# Shaping an antibody Fv against a Streptomyces KOW domain-containing protein

The starting design was an antibody Fv set against a KOW domain-containing protein from Streptomyces, with loops from both chains gathered around one target loop. All structures here were computed, and every effect on binding was judged from the modelled interface rather than measured.

Target: MSKNPGAAEPDHVPHTQEIGELRAGQRVTVTGKDTRGYSVTRTGRILAAPRKVMAQDWGKRVKRWRLHVSDEPDAMPAHSNSVATPLNATAELLPDA

Starting design: VH: QVQLVQSGAEVKKPGSSVKVSCKASGGSISTSQISWVRQAPGQGLEWMGWIVAKPDLPNYAQKFQGRVIITADESSNTAYMELNSLKSEDTAVYYCAKNLIVKDPSGELRITGAFDIWGQGTMVTVSS VL: DIVLTQTPLSLPVSLGDQASISCRSSQSLLYSNGNNFLHWYLQKPGQSPKLLIYKASNRFSGVPDRFSGSGSGTDFTLKISRVEAEDLGVYFCSQYRVGMPYTFGAGTKLELK

This is the structural model for those sequences.
Amino acid sequence: MSKNPGAAEPDHVPHTQEIGELRAGQRVTVTGKDTRGYSVTRTGRILAAPRKVMAQDWGKRVKRWRLHVSDEPDAMPAHSNSVATPLNATAELLPDA
Amino acid sequence: QVQLVQSGAEVKKPGSSVKVSCKASGGSISTSQISWVRQAPGQGLEWMGWIVAKPDLPNYAQKFQGRVIITADESSNTAYMELNSLKSEDTAVYYCAKNLIVKDPSGELRITGAFDIWGQGTMVTVSS
Amino acid sequence: DIVLTQTPLSLPVSLGDQASISCRSSQSLLYSNGNNFLHWYLQKPGQSPKLLIYKASNRFSGVPDRFSGSGSGTDFTLKISRVEAEDLGVYFCSQYRVGMPYTFGAGTKLELK
């Protein structure tokens, strides 16, 4: 556990990664839409590799990434942990909790 | 009540692939998480990955990422595990196992993390 | 990965003895929902593992009440109050947290003296 001696650094840039490069088990913060179309930010582990889905956006069919994110120890992929993002979106990578 | 029946033993050469099937009866795989766990002779248990059949989402142990493909076919109620680029250290009994799943008060499925039903195992021997 | 350390690795007993098996986790298995995600299995020779205890202390359906699990956080114990011949075999603990791999203890062989 190397220690920066606590000296102040300039504001750190969050580590980010494109959604399509994420793998199950990585901890992230990601913003997108829930299954009802409302904006949601989810923090936790990716439950399975993101997959492409077709979604409706104001009458248009668009491709999105769908992923499932949770830090709850007993979650299965479900509406309650789903988030859909644009294909060019990124997520903030977090350290293991 | 639920039973998992696996395909028969296989003898393979190094560099080849194997695909083991795991057919469920007495229950649907679409509401289950199926894991694959292997056990080399005289050794402990090693988790390889799982799949949730609906919506068809696999998750692989990092050690096997890139070599293992886990799939499910809801119409045949069968899960599959394919392991590629076989090596002698892949000689093992391969089990499929079902997570014990409960519903919470809101009706959402929750994984207990325990494997309540195991297949009978499939011996895969890798030798030249 | 979470490492599970079982002790002892071999436990010789006489029928009717009490047996006690320990599983220690490298990280706490007590999660925010108040449950310990630690499970116990028995594997008899030539057979698949069978679930005994899930979430530290819950006996699975059909498991005799001579089996009990206890512990929390990092230290867990499986007890058999009166060993019967059908209880002989290898006992494994396991753990799982969503988003991390399943891991297993190395096993404890319960065998006759």
């Amino acid at each position: 556990m190397s220690k920066n001696p606590g000296a102040a650094e300039p504001d750190h840039v969050p580590h980010t990664q494109e959604i399509g490069e994420l793998r199950a088990g990585q901890r992230v913060t990601v913003t997108g839409k829930d299954t009802r179309g409302y904006s949601v930010t989810r923090t936790g582990r990716i439950l399975a590799a993101p997959r492409k889905v077709m979604a409706q956006d104001w009458g248009k069919r668009v491709k999105r990434w769908r992923l499932h994110v949770s830090d709850e120890p007993d979650a299965m992929p479900a509406h309650s942990n789903s988030v859909a993002t644009p294909l060019n979106a990124t997520a903030e990578l977090l350290p293991d909790a | 009540q639920v039973q998992l029946v696996q395909s028969g033993a296989e003898v393979k050469k190094p560099g080849s692939s194997v695909k083991v099937s795991c057919k469920a009866s007495g229950g649907s795989i679409s509401t289950s998480q199926i894991s694959w766990v292997r056990q080399a002779p005289g050794q402990g248990l090693e988790w390889m990955g799982w799949i949730v059949a609906k919506p068809d989402l696999p998750n692989y142990a990092q050690k096997f990422q890139g070599r293992v493909i886990i799939t499910a076919d809801e119409s045949s109620n069968t899960a599959y595990m394919e392991l590629n680029s076989l090596k002698s250290e892949d000689t093992a009994v391969y089990y499929c196992a079902k997570n014990l799943i409960v519903k919470d008060p809101s009706g959402e499925l929750r994984i207990t993390g325990a494997f309540d039903i195991w297949g009978q195992g499939t011996m895969v021997t890798v030798s030249s | 990965d979470i490492v599970l350390t079982q002790t002892p690795l071999s436990l010789p007993v006489s029928l009717g003895d009490q047996a006690s098996i320990s599983c220690r986790s490298s990280q706490s298995l007590l999660y925010s929902n108040g449950n310990n995600f630690l499970h116990w299995y028995l594997q008899k020779p030539g057979q698949s593992p069978k679930l005994l205890i899930y979430k530290a202390s819950n006996r699975f359906s059909g498991v005799p009440d001579r089996f009990s699990g206890s512990g929390s956080g990092t230290d867990f114990t499986l007890k058999i109050s009166r060993v019967e011949a059908e209880d002989l075999g290898v006992y494994f603990c396991s753990q799982y947290r969503v988003g991390m791999p399943y891991t297993f203890g190395a096993g404890t062989k319960l065998e006759l003296k």

Binder residues carry H: or L: for the heavy or light chain and are numbered sequentially along each; target residues have no prefix.

The Fv sat mainly on Glu72 to Pro77. L:Tyr31, L:Asn33, L:Phe37 and L:Val98 surrounded Pro73, while H:Val52, H:Ile101, H:Leu109 and H:Ile111 gathered around Met76. H:Arg110 formed salt bridges with Glu72 and Asp74, and H:Ile111 made a main-chain hydrogen bond with Asp74. H:Leu57 lay against Ala48 and Pro77, and L:Arg97 sat near the similarly charged Arg45.

## Step 1: L:F37Y

L:Phe37, in CDR-L1, rested against Pro73 and Asp74. The predicted consequence of L:F37Y was stronger binding, and the variant became the running best. Tyrosine kept the same packing, while L:Gly99 gained a main-chain hydrogen bond with Gly25. The hydroxyl had no evident partner, so the benefit may have come from a subtle reseating of the light chain.

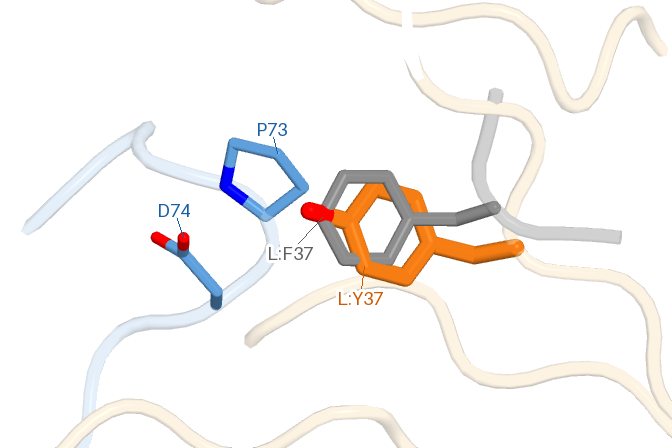
L:F37Y beside Pro73 and Asp74, with the old side chain gray, the new one orange and target residues blue. Throughout, dashed lines are the polar contacts of just the one model drawn; the discussion ignores those that don't recur across predictions.

## Step 2: H:P55L and H:I101T

H:Pro55 in CDR-H2 only grazed Arg51 and His68, and H:Ile101 in CDR-H3 touched Met76. Once H:P55L and H:I101T were introduced, the Fv became a tighter binder in the prediction, and both were carried forward.

Leucine reached Pro77, while threonine made no lasting contact. H:Asp56 gained a backbone hydrogen bond to Arg51, and L:Arg97 settled against Arg45. Removing proline may have let CDR-H2 fit more closely, though neither mutation was tested alone.

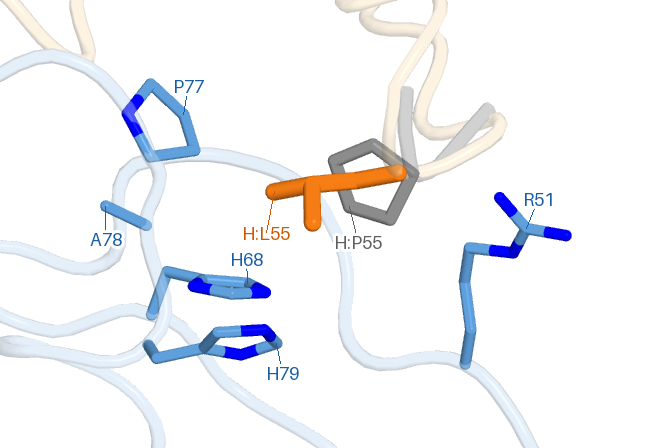
H:P55L with Arg51, His68 and Pro77.

## Step 3: H:L55Y and L:N33F

Aromatic rings replaced H:Leu55, which lay on Pro77, and L:Asn33, which lay on Pro73. Relative to the running best, the pair was predicted to bind far worse and was dropped. H:Tyr55 met Pro77 and Ala78 and made a backbone hydrogen bond to Arg51, but L:Phe33 found no stable contact. L:Val98 also left Asp74, and L:Arg97 left Arg45. Either ring might have disturbed the light chain's seating.

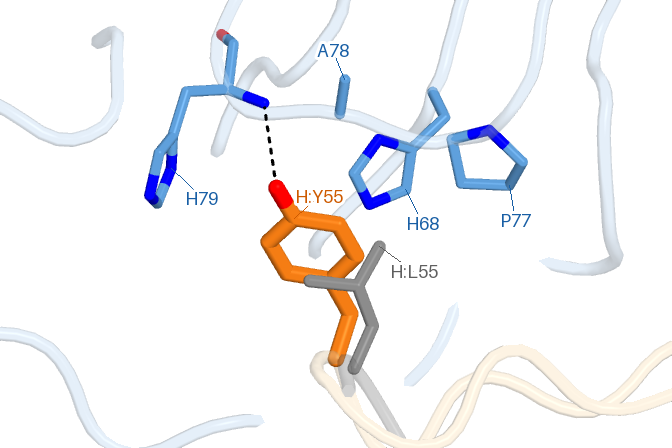
H:L55Y with His68, Pro77 and Ala78.

## Step 4: H:L57W and L:V98Y

H:Leu57 nestled among Ala48, Arg51, His68 and Pro77, while L:Val98 in CDR-L3 touched Leu47 and Pro73 to Ala75. H:L57W and L:V98Y, applied together, yielded a much looser predicted binder and were not kept.

Tryptophan gave up Pro77 for Pro50, Arg66 and a hydrogen bond to the Ala49 backbone. Tyrosine left Asp74 and Ala75 for Arg45, Asp71 and Glu72, bonding to the Asp71 backbone. These outlying contacts apparently made poor substitutes for a hold on the middle of the loop.

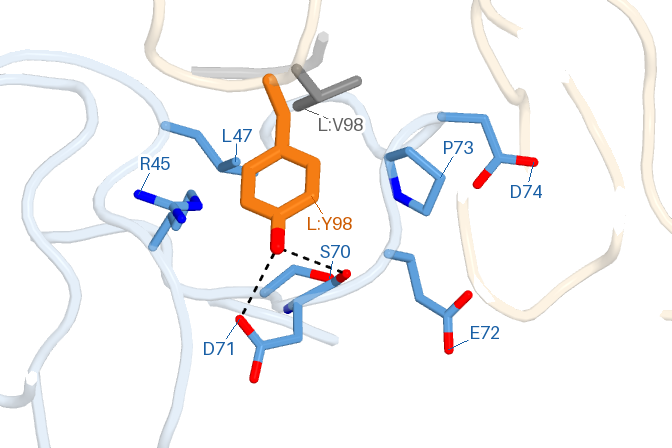
L:V98Y with Arg45, Leu47 and Ser70 to Asp74.

## Step 5: H:L55I and H:V102I

Isoleucine replaced both H:Leu55, on Pro77, and H:Val102, a CDR-H3 residue without a regular target partner. The variant kept about the same predicted affinity, so the running best stood. H:Ile55 added His68, and H:Ile102 stayed unengaged. H:Ile111 gained Ala75, but L:Val98 lost Asp74 and Ala75 and L:Arg97 lost Arg45, so gains and losses may have cancelled.

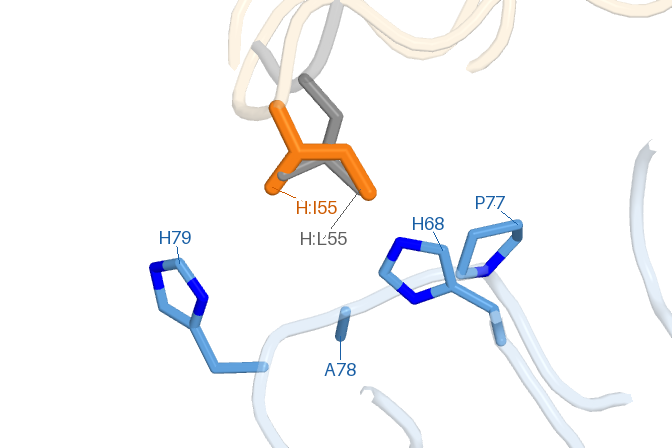
H:L55I with His68 and Pro77 to His79.

## Step 6: L:Y37P

L:Tyr37 covered Pro73 and Asp74. With L:Y37P, the modelled complex seemed more loosely bound, and tyrosine stayed. Proline had no persistent contact, and the losses spread: L:Asn33 came off Pro73, L:Arg97 off Arg45 and L:Val98 off Leu47. Proline restricts the backbone and lacks an amide hydrogen, so it probably unsettled the neighbouring loops.

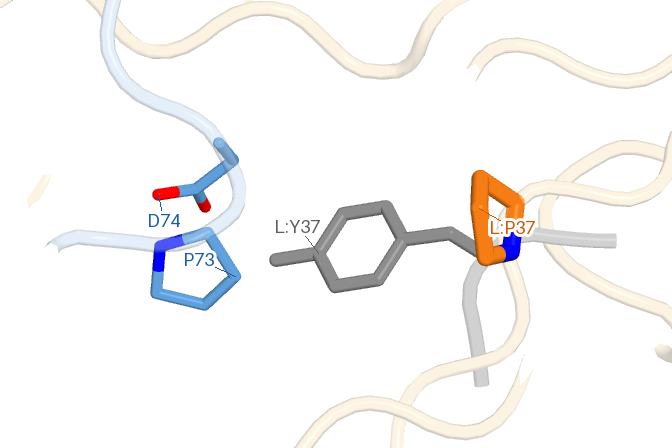
L:Y37P beside Pro73 and Asp74.

## Step 7: H:S32R and H:L109I

H:Ser32 in CDR-H1 and H:Leu109 in CDR-H3 each merely brushed Met76 at this stage. The computed consequence of H:S32R and H:L109I was roughly preserved binding, and neither was adopted. Neither new side chain held the target, and L:Arg97 slipped off Arg45. Both positions seemed peripheral enough to absorb these changes.

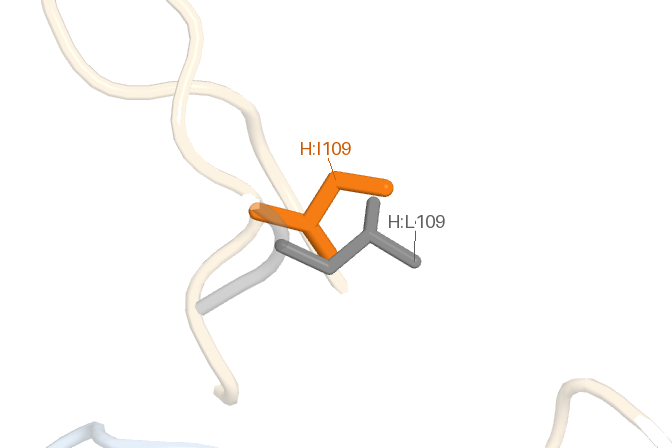
H:L109I, with no target residue near enough to be drawn.

## Step 8: H:I111L and L:V98S

H:Ile111 in CDR-H3 bonded to the Asp74 main chain and leaned on Asp74 and Met76; L:Val98 touched Leu47 and Pro73 to Ala75. Once H:I111L and L:V98S were introduced, the Fv became a tighter predicted binder and the new running best.

Leucine kept the main-chain bond and lay against Ala75 and Met76. Serine touched Ala75, hydrogen-bonded to its backbone and made a main-chain bond with Pro73. H:Leu109 closed onto Met76, while L:Arg97 stopped packing against Arg45. A small polar residue plausibly let CDR-L3 approach the target's backbone, although the credit belongs to the pair.

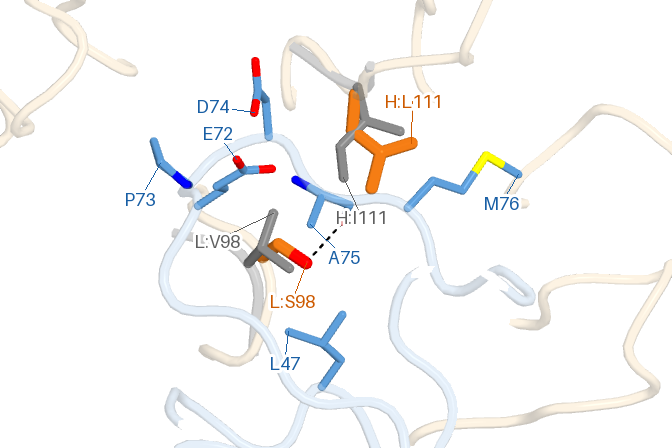
L:V98S and H:I111L with Leu47 and Glu72 to Met76.

## Step 9: H:W50Y and H:L111F

H:Trp50 in CDR-H2 rested on Ala48, and H:Leu111 held Asp74 to Met76. Relative to the running best, H:W50Y with H:L111F was expected to bind far worse and was discarded. Phenylalanine kept leucine's contacts, but tyrosine only skimmed Leu47, and H:Leu109 lost Met76. Uncovering Ala48 or crowding Met76 could each have been responsible.

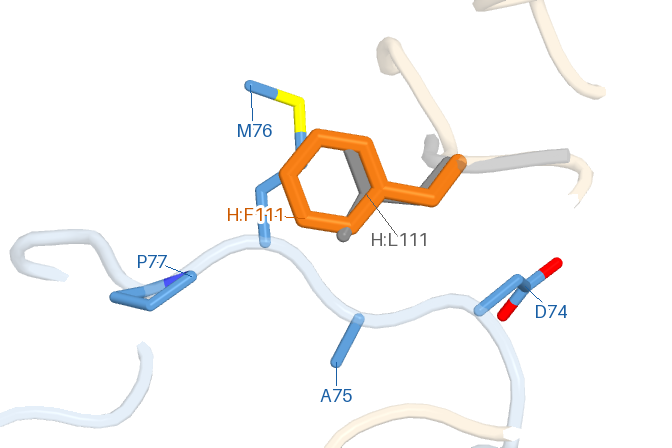
H:L111F with Asp74 to Pro77.

## Step 10: H:L55V and L:N33Y

H:Leu55 touched Pro77, and L:Asn33 touched Pro73. With H:L55V and L:N33Y, the modelled complex seemed about as tightly bound, leaving the running best unchanged. Valine met His68, Pro77 and Ala78, and H:Trp50 gained Pro77, while L:Tyr33 disengaged. Either the L:Asn33 contact mattered little or the heavy chain compensated.

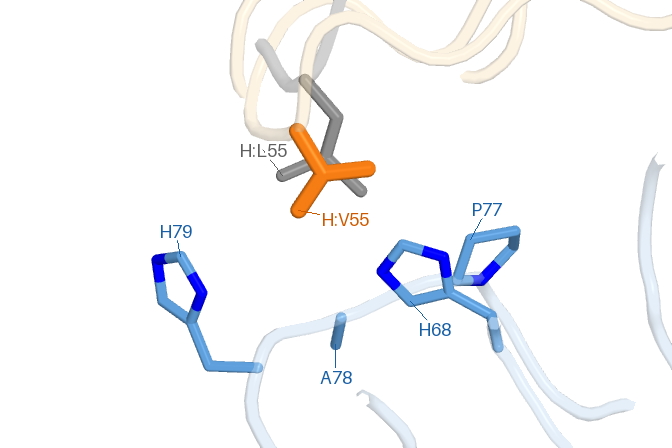
H:L55V with His68, Pro77 and Ala78.

## Step 11: H:L109V and L:Y37M

H:Leu109 lay on Met76, and L:Tyr37 on Pro73 and Asp74. The predicted consequence of H:L109V and L:Y37M was essentially preserved binding; neither was retained. Both replacements only grazed the old partners, while L:Asn33 gained a hydrogen bond to Asp74. The ring at L:37 thus looked dispensable, supporting a backbone explanation for the earlier proline result.

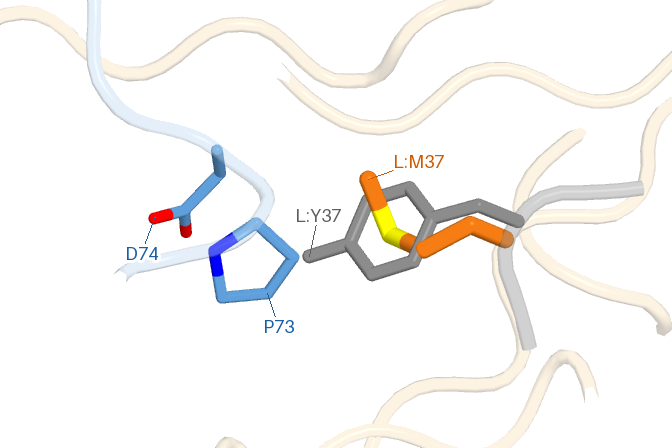
L:Y37M beside Pro73 and Asp74.

## Step 12: H:V52W and H:N59K

In CDR-H2, H:Val52 sat against Met76 and Pro77, and H:Asn59 against Ala48. H:V52W and H:N59K, applied together, yielded a far looser computed binder and were rejected.

Tryptophan kept valine's partners and bonded to the Leu47 backbone, while lysine moved to Ala24 and bonded to its backbone. Other contacts appeared, including H:Trp50 with Ala24, but H:Asp56 lost its bond to Arg51 and H:Leu57 left His68 and Pro77. The added bulk probably shifted CDR-H2 out of its seat.

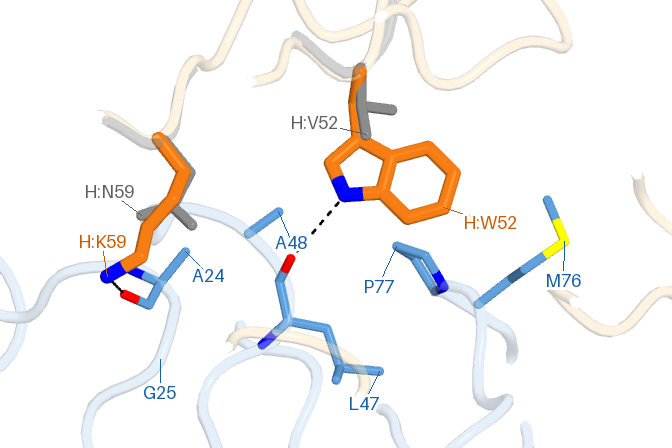
H:V52W and H:N59K near Ala24, Leu47, Ala48, Met76 and Pro77, with the old binder laid onto the new pose.

## Step 13: H:L55F and H:L57M

H:Leu55 and H:Leu57 shared Pro77, the latter also touching Ala48, Arg51 and His68. The variant with H:L55F and H:L57M lost predicted affinity and was set aside. Phenylalanine spread over His68 and Pro77 to His79, but methionine held only Ala48 and His68. A flexible, unbranched chain may have filled this site less well, though the ring could also have contributed.

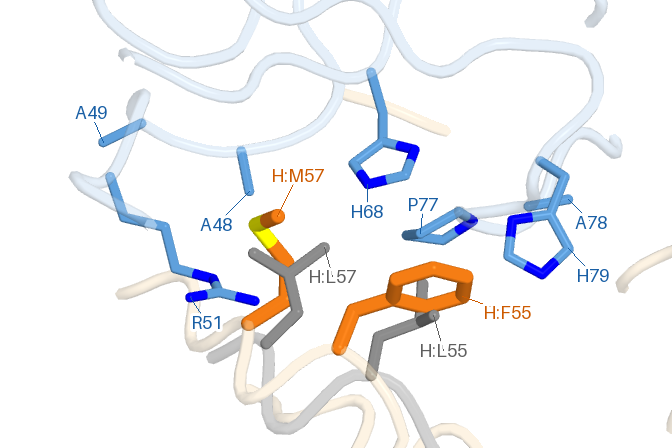
H:L57M and H:L55F with Ala48, Arg51, His68 and Pro77 to His79.

## Step 14: L:S98L

L:Ser98 hydrogen-bonded to the backbone at Pro73 and Ala75. With L:S98L, the modelled complex seemed more loosely bound, so serine stayed. Leucine touched Arg45, Leu47, Asp71 and Pro73 but made neither bond, and L:Arg97 lost its Asp71 backbone bond and its Pro73 contact. This lone mutation suggested that close polar pairing was worth more here than hydrophobic bulk.

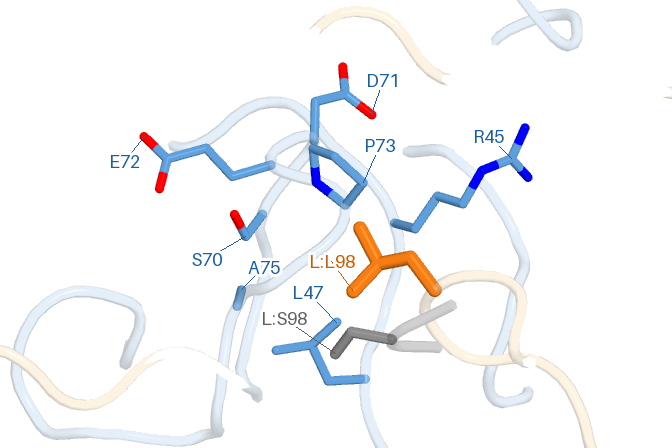
L:S98L with Arg45, Leu47, Asp71, Pro73 and Ala75.

## Step 15: H:N59I and L:R97Y

H:Asn59 touched Ala48. L:Arg97, in CDR-L3 near Arg45, lay on Pro73 and bonded to the backbone of Asp71 and Glu72. The predicted consequence of H:N59I and L:R97Y was greatly weakened binding, and both were dropped.

Isoleucine kept Ala48, and Pro77 traded H:Val52 for H:Trp50. Tyrosine lay against Arg45 and Pro73 without arginine's hydrogen bonds. Those bonds may have outweighed any charge repulsion, though H:N59I could share the blame.

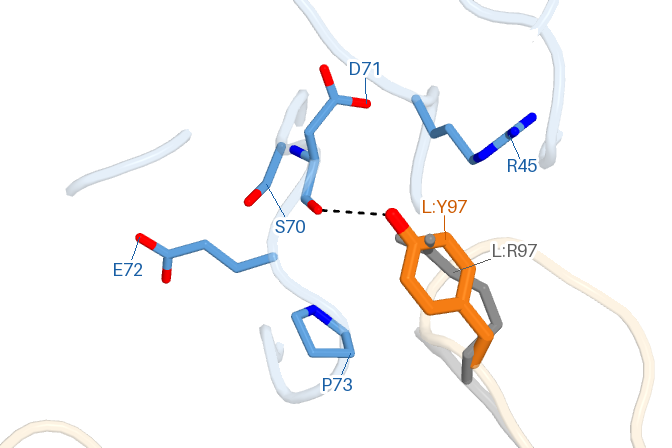
L:R97Y with Arg45 and Ser70 to Pro73.

## Step 16: H:W50Y and H:R110K

H:Trp50 covered Ala48, and H:Arg110 in CDR-H3 bridged Glu72 and Asp74. Once H:W50Y and H:R110K were introduced, the Fv became a much weaker predicted binder, and the running best stood.

Lysine touched Asp74 without forming the salt bridges, perhaps for want of arginine's broad guanidinium group. Tyrosine bonded to the Leu47 backbone, while its CDR-H2 neighbours lost contacts with Ala48, His68 and Met76. Both variants containing H:W50Y fell sharply, so the lysine's share remained uncertain.

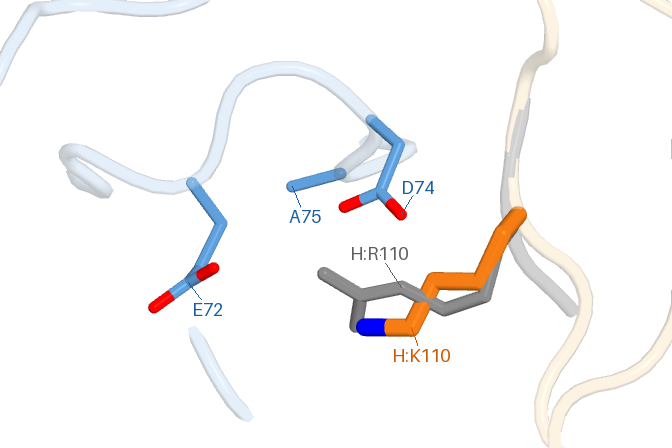
H:R110K with Glu72, Asp74 and Ala75.

## Step 17: H:L57Y

H:Leu57 lay among Ala48, Arg51, His68 and Pro77. Relative to the running best, H:L57Y was predicted to bind worse and was not kept. Tyrosine gained a bond to the Ala49 backbone, but both it and H:Val52 lost Pro77. Tryptophan and methionine had also missed Pro77, suggesting that leucine's shape suited the gap between that proline and the target's strands.

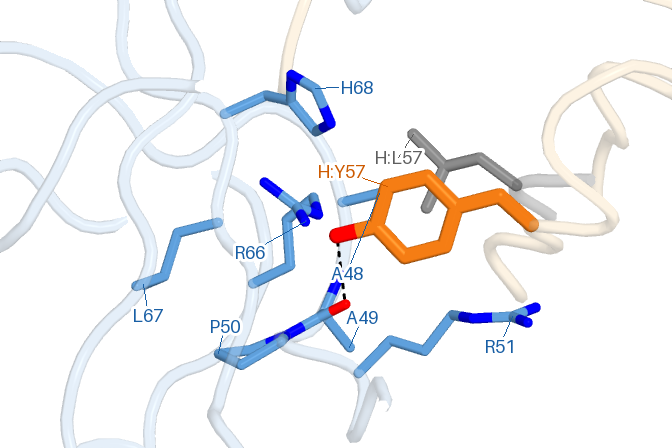
H:L57Y with Ala48, Ala49, Arg51 and His68.

## The final design and what the target wants

The best design came from step 8 and carried L:F37Y, H:P55L, H:I101T, H:I111L and L:V98S. It was predicted to bind far better than the start, with a confidently modelled interface.

Final design: VH: QVQLVQSGAEVKKPGSSVKVSCKASGGSISTSQISWVRQAPGQGLEWMGWIVAKLDLPNYAQKFQGRVIITADESSNTAYMELNSLKSEDTAVYYCAKNLTVKDPSGELRLTGAFDIWGQGTMVTVSS VL: DIVLTQTPLSLPVSLGDQASISCRSSQSLLYSNGNNYLHWYLQKPGQSPKLLIYKASNRFSGVPDRFSGSGSGTDFTLKISRVEAEDLGVYFCSQYRSGMPYTFGAGTKLELK

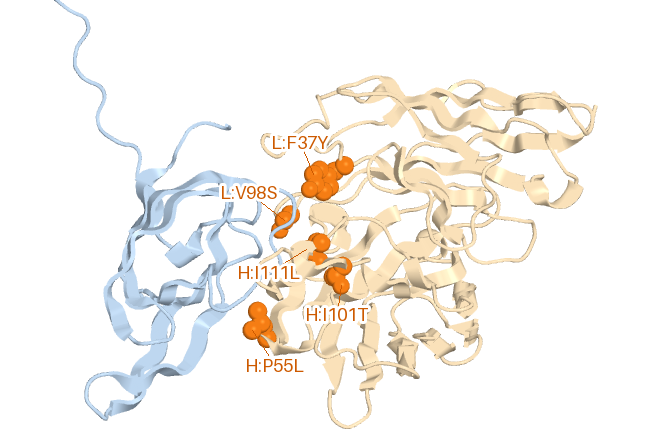
The final complex, with the target pale blue, the binder pale orange and side chains that differ from the start as orange spheres.

The predictions favored a polar grip on Asp71 to Ala75: a small hydrogen-bonding residue at L:98, arginine at L:97 for the target's backbone, and arginine at H:110 for Glu72 and Asp74. Around Met76 and Pro77 they favored modest aliphatic side chains, with valine at H:52, leucine at H:57 and H:111, and leucine, isoleucine or valine at H:55. Tryptophan at H:50 and asparagine at H:59 covered Ala48. Tyrosine was preferred to phenylalanine at L:37, with methionine tolerated, and H:109 accepted other branched residues.

The predictions argued most directly against proline at L:37, leucine at L:98 and tyrosine at H:57. Paired mutations also cast doubt on aromatics at H:52, H:55 and H:111, and on replacing H:Trp50 or either arginine. Larger side chains often reached more of the target, but the predictions favored a close fit to its loop with the backbone hydrogen bonds intact.